Scientist: An aspartate sits among the leucines and methionine on one helical face of this Komagataeibacter histidine kinase, and a nanobody is modelled against it.

The target sequence is: MLSDNVNATPLPHHNRMIFMTSPARDSADTTDDRLRRHIHDIRGHLSPAMLRADSLALSRDERTRQAARDILAALDAATGELSAMRQLLAARKS

The starting nanobody is: QVKLEESGGGLVQAGGSLRLSCAASGRTSSIRTIGWFRQTPGKERELVAAIVVVFDSPHYADSVKGRFTISRDNAKSTVYLQMNSLKPEDTAVYYCAATLPGGPEWYWGPGTQVTVSS

Colleague: That is the target's D54, which meets the nanobody's R32, T33, T99 and W106. Numbering runs sequentially along each chain, without an antibody scheme. Every structure and change in binding here is a prediction, not a measurement.

Scientist: Take the nanobody with V to S at position 52 and F to L at position 55. Is that likely to hurt the interaction?

Colleague: Yes, it likely hurts it badly. In CDR2, V52 rests against the target's M50, and F55 lies across R43, L46, S47, M50 and T79. The mutant has no reliable docking. Both replacements shrink nonpolar side chains, which may loosen this patch, but their effects can't be separated.

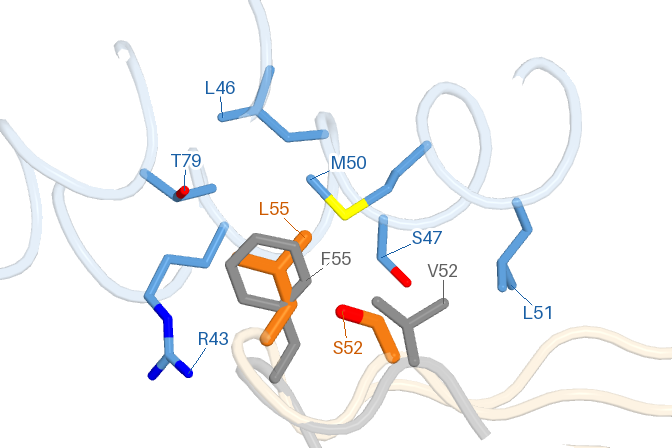
V to S at position 52 and F to L at position 55 near target S47 and M50, with old side chains gray, new ones orange and target residues blue. In every panel, a dashed line is a polar contact in that particular model; a bond that most other predictions lack is treated as absent in the text.

Scientist: Are T to I at position 33 and F to W at position 55 bad news for binding?

Colleague: Yes, predicted binding suffers greatly. T33 in CDR1 hydrogen bonds to the target's D54, which isoleucine's side chain cannot do, and tryptophan may crowd the space F55 fills. Either could explain why the model can't place this mutant.

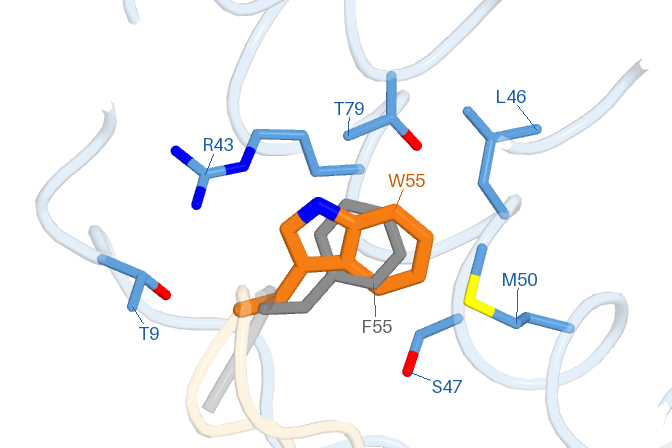
F to W at position 55, with target R43, L46, S47, M50 and T79.

Scientist: Should T to K at position 99 count as a gain of binding?

Colleague: No, it shows a large predicted loss. T99 in CDR3 sits against the target's D54 and hydrogen bonds to it. Lysine offers a complementary charge, yet no convincing complex forms. It is probably too long for a spot that threonine already reaches.

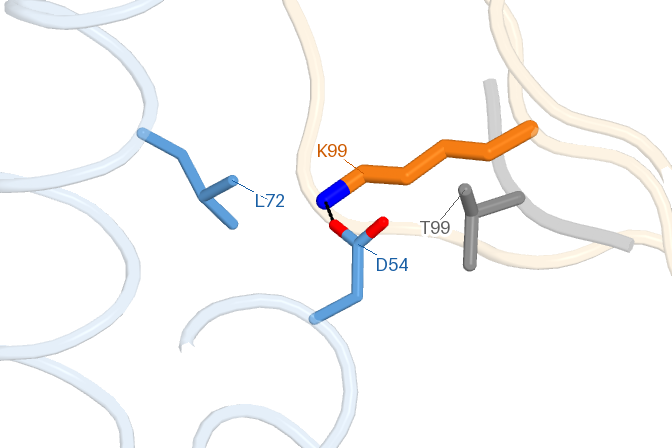
T to K at position 99, with target D54 and L72.

Scientist: Would F to L at position 55 with S to F at position 57 weaken the interaction?

Colleague: Yes, it should weaken it severely. S57 in CDR2 hydrogen bonds to the target's S47. Phenylalanine removes that hydroxyl and adds bulk while position 55 loses its ring. The mutant's placement becomes uncertain, and I can't blame either replacement alone.

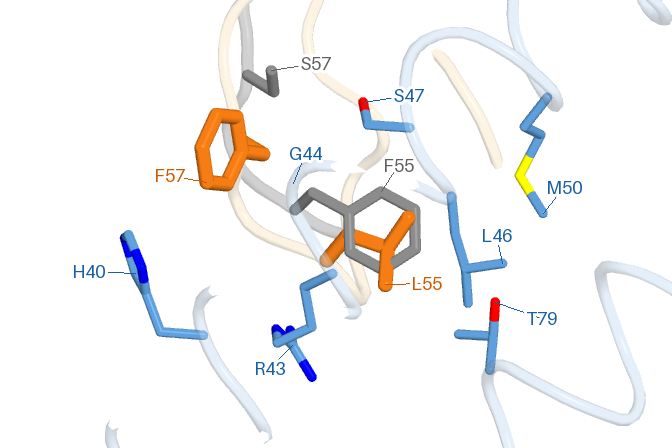
F to L at position 55 and S to F at position 57, near target R43, S47 and M50.

Scientist: Does H to V at position 59 spell trouble?

Colleague: Yes, serious trouble for predicted binding. H59 in CDR2 hydrogen bonds to the target's S47 and lies against P48 and L51. With valine, there is no dependable pose. A short nonpolar side chain presumably offers neither the bond nor the reach.

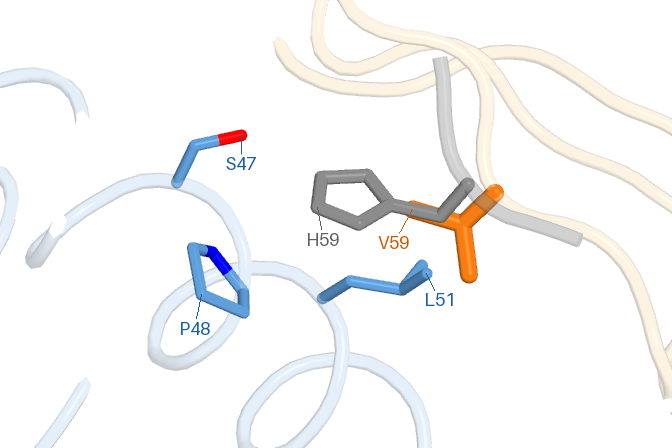
H to V at position 59, with target S47, P48 and L51.

Scientist: Is F to L at position 55 with P to S at position 104 a gain-of-binding mutant?

Colleague: Yes, it gains predicted binding and becomes the current lead. L55 touches the target's R43, G44 and S47, giving up the ring's contacts with L46, M50 and T79. S104 in CDR3 meets the target's R69, as proline did. Elsewhere, the nanobody's R32 settles against target D76, and framework E44 gains a salt bridge to target R60. A small shift in seating may be responsible, but neither replacement earns the credit alone.

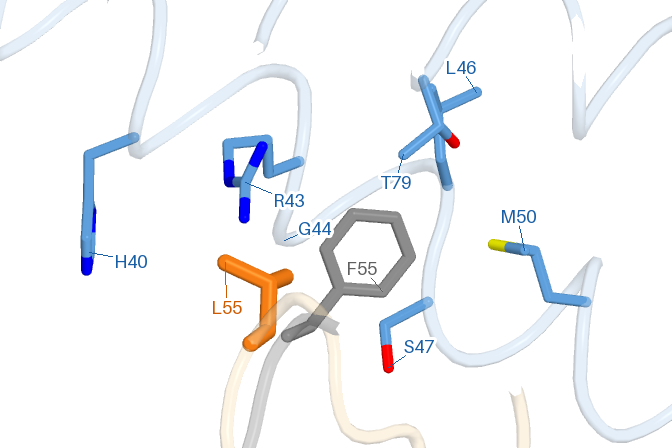
F to L at position 55, with target R43, G44, S47 and M50.

Scientist: On that lead, is E to D at position 105 likely to hurt?

Colleague: No, the interaction probably stays about the same. Neither acid makes a lasting target contact from this CDR3 position, so shortening it plausibly matters little. The nanobody's L55 does lose touch with target S47. The lead stays unchanged.

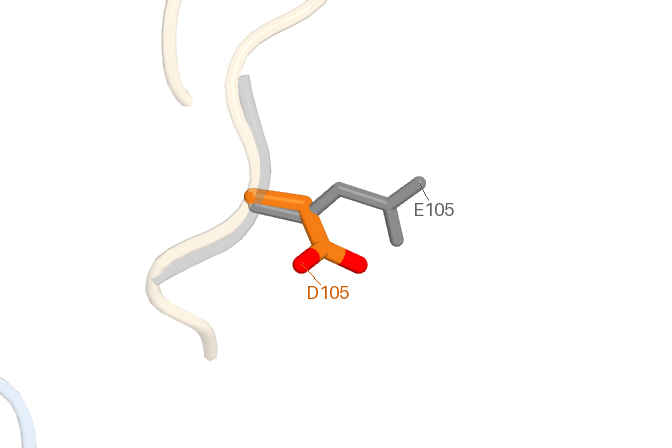
E to D at position 105, with no target residue close enough to draw.

Scientist: Is S to G at position 57 bad news?

Colleague: Yes, modelled binding falls sharply. In this lead, S57 only grazes the target's S47, yet the glycine mutant has no settled pose. So faint a contact doesn't explain the loss. Perhaps glycine changes how this version of CDR2 folds.

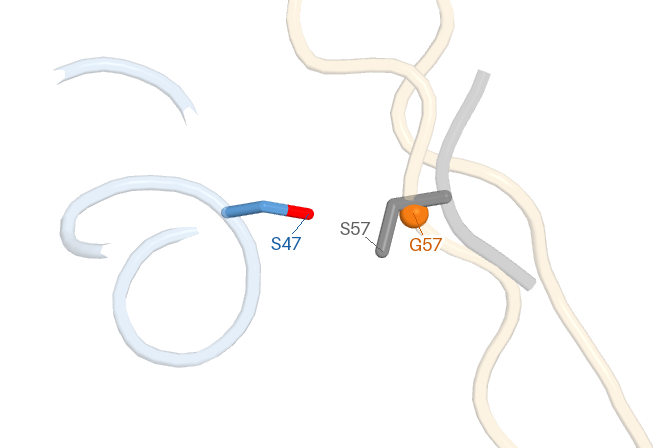
S to G at position 57, with target S47.

Scientist: Does G to W at position 102 gain binding?

Colleague: No, it is predicted to lose a great deal. The backbone of G102 in CDR3 hydrogen bonds to the target's D76. With tryptophan, the docking is unreliable. That close approach may leave no room for a large side chain, or may require glycine's backbone angles.

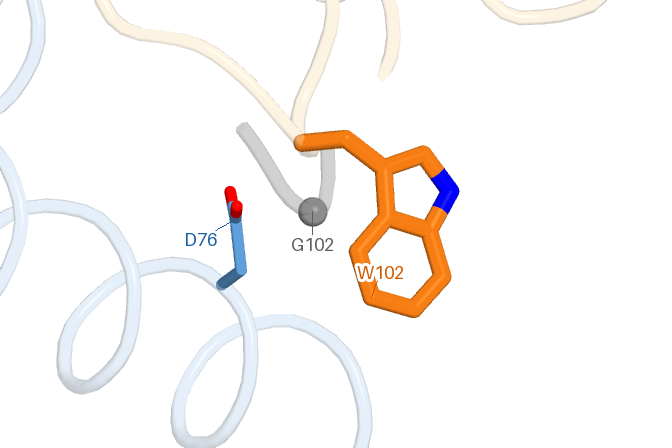
G to W at position 102, with target D76.

Scientist: Could A to W at position 50 with V to H at position 52 harm the interaction?

Colleague: Yes, it likely does major harm. In the lead's CDR2, A50 brushes the target's L51, and V52 lies against S47 and M50. Both replacements add bulk, and histidine brings polarity beside the methionine. Crowding could be why no credible complex emerges.

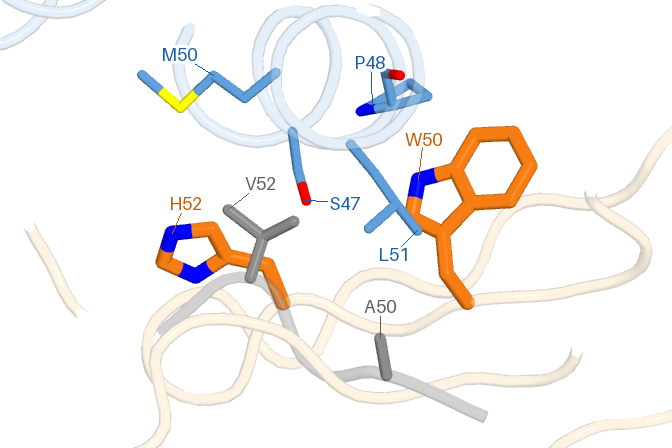
A to W at position 50 and V to H at position 52, with target S47, P48, M50 and L51.

Scientist: And is A to W at position 50 bad news by itself?

Colleague: Yes, predicted binding suffers heavily again, and the pose is just as elusive. Alanine's light contact with the target's L51 apparently doesn't mean there is space for an indole ring. This replacement suffices for the loss, leaving the histidine's own effect unknown.

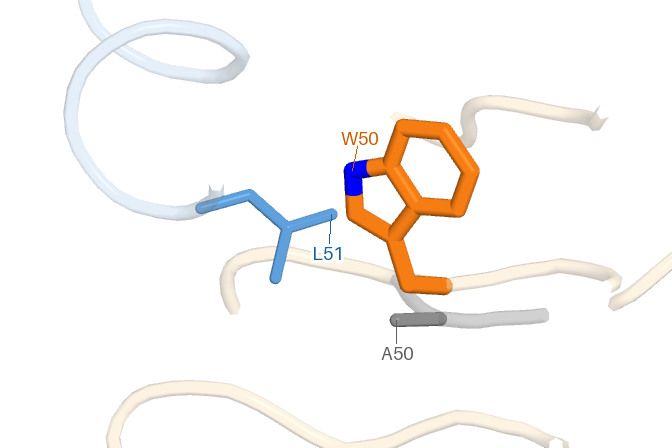
A to W at position 50, with target L51.

Scientist: Should P to A at position 58 be considered a gain?

Colleague: Yes, it gains binding in the model and is now the current lead. Neither residue holds a target contact here. However, the nanobody's L55 now reaches target M50 and T79, while its R32 lies less closely against target D76. Removing proline's constraint may let CDR2 seat its leucine better.

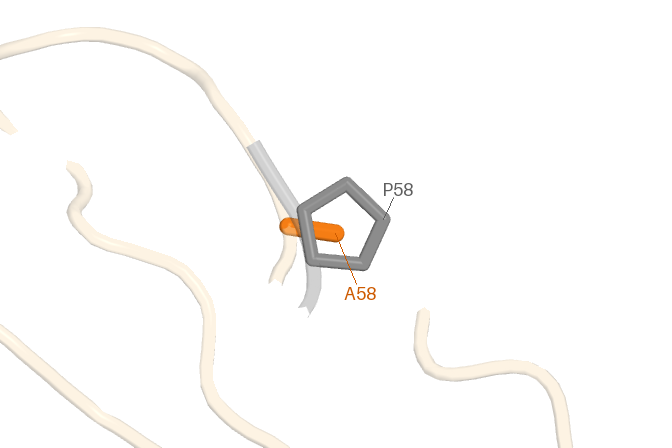
P to A at position 58, with no target residue close enough to draw.

Scientist: Are T to A at position 33 and V to P at position 52 likely to hurt?

Colleague: Yes, they should hurt considerably. T33 hydrogen bonds to the target's D54, and V52 now nestles against M50 and L51. Alanine removes the hydroxyl, proline may distort CDR2, and the mutant can't be docked with confidence.

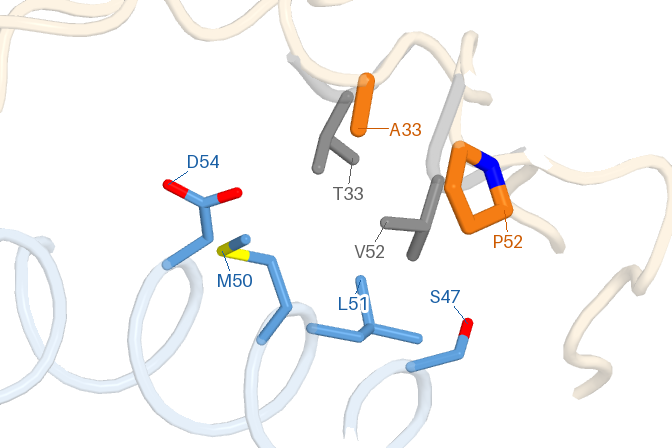
T to A at position 33 and V to P at position 52, laid onto the earlier design's pose, with target S47, M50, L51 and D54.

Scientist: Is T to A at position 33 trouble on its own?

Colleague: Yes, predicted binding drops steeply, again without a trustworthy pose. Both alanine and the earlier isoleucine lack threonine's hydroxyl, which suggests that the hydrogen bond to the target's D54 matters. A carboxylate shielded from water generally needs polar partners.

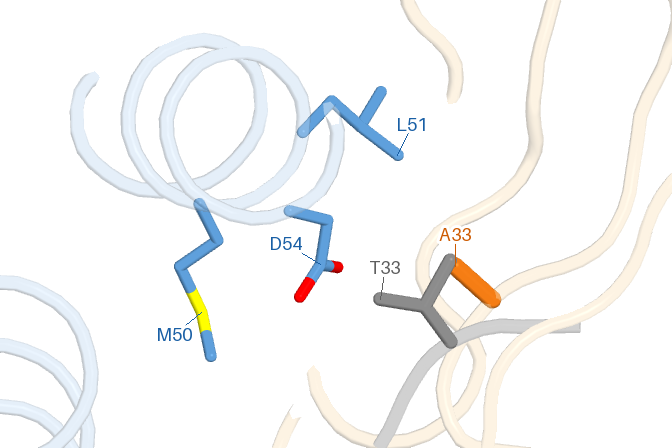
T to A at position 33, with target M50, L51 and D54.

Scientist: With A58 in place, does S to G at position 57 gain binding?

Colleague: Yes, it gains predicted binding and takes over as the current lead. S57 hydrogen bonds to the target's S47 in this background, whereas glycine only skims it, so the contacts don't explain the gain. The same replacement fares very poorly beside P58, suggesting that these neighbors set the loop's shape together.

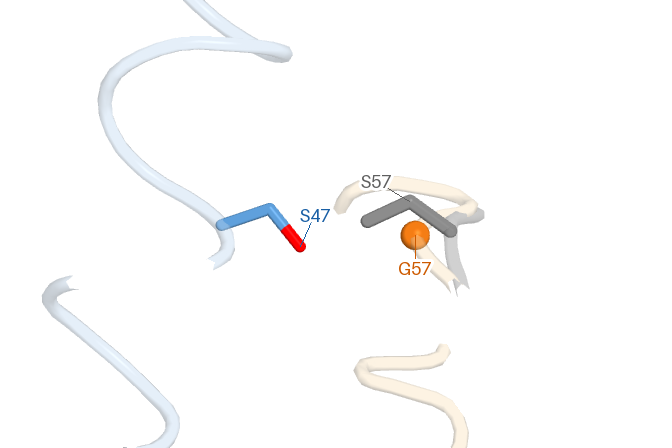
S to G at position 57, with target S47.

Scientist: Would G to A at position 57 then hurt the interaction?

Colleague: Yes, it likely does, and the lead keeps glycine. Both residues make only glancing contact with the target's S47. Beside A58, glycine outperforms serine and alanine, so I suspect that this version of the loop benefits from its backbone freedom.

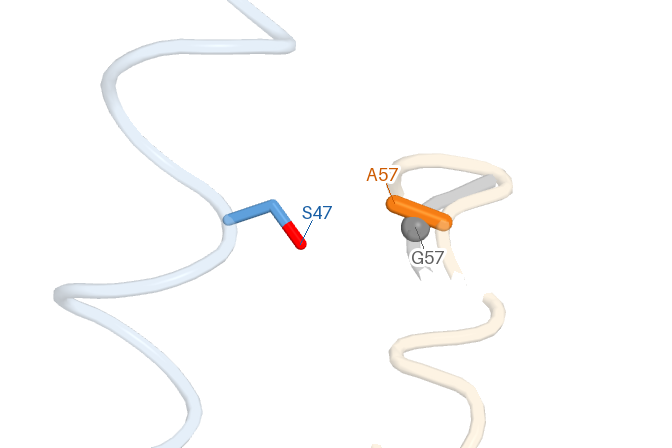
G to A at position 57, with target S47.

Scientist: Are P to A at position 101 and G to P at position 103 bad news?

Colleague: Yes, predicted binding suffers. In CDR3, position 101 loses its faint contact with the target's D76, and position 103 drifts from grazing L72 to grazing R69. The nanobody's V54 gains contact with target M50, but T99 and G102 lose their hydrogen bonds to target D54 and D76, and S104 leaves target R69. Together, the replacements probably reshape the loop.

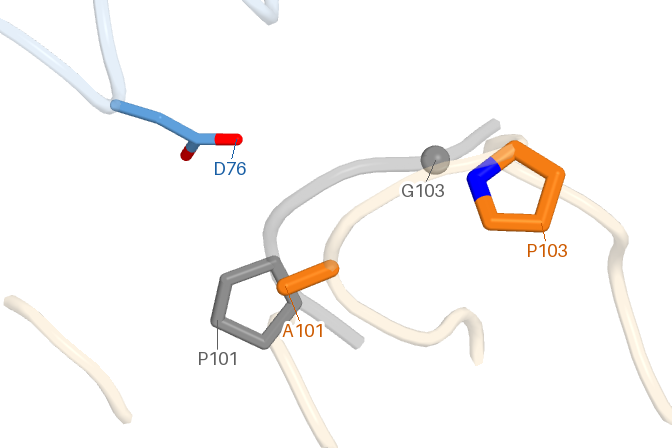
P to A at position 101 and G to P at position 103, with target D76.

Scientist: Which design is best overall?

Colleague: The current lead, carrying F to L at position 55, S to G at position 57, P to A at position 58 and P to S at position 104. Its interface is confidently modelled, and its predicted binding is far better than the starting nanobody's.

Its sequence is: QVKLEESGGGLVQAGGSLRLSCAASGRTSSIRTIGWFRQTPGKERELVAAIVVVLDGAHYADSVKGRFTISRDNAKSTVYLQMNSLKPEDTAVYYCAATLPGGSEWYWGPGTQVTVSS

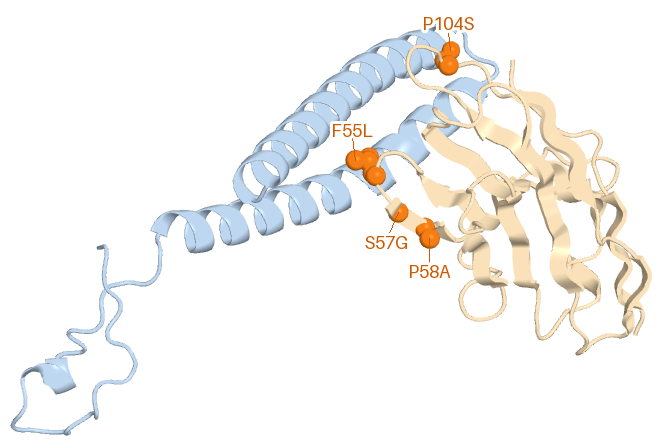
The final complex, with the target pale blue, the nanobody pale orange and side chains that differ from the start as orange spheres.

Scientist: So what does this target want from a binder?

Colleague: The predictions favor polar partners around the target's D54: short hydroxyl side chains at nanobody positions 33 and 99, a salt bridge from R32, and W106 bonding to its backbone. Target D76 takes R32 and the backbone of G102, while target S47 pairs with H59. At the edges, the nanobody's E44 and D56 form salt bridges with target R60 and R43.

Nonpolar side chains cover the rest. The nanobody's L47, A50, V52 and L55 lie over the patch around target M50 and L51, and its F37, W106 and W108 meet target L58. In CDR2, the predictions favor glycine at 57 when alanine follows it. They argue against tryptophan at 50 or 102, lysine at 99, removing the polar groups at 33 or 59, and moving CDR3's proline from 101 to 103.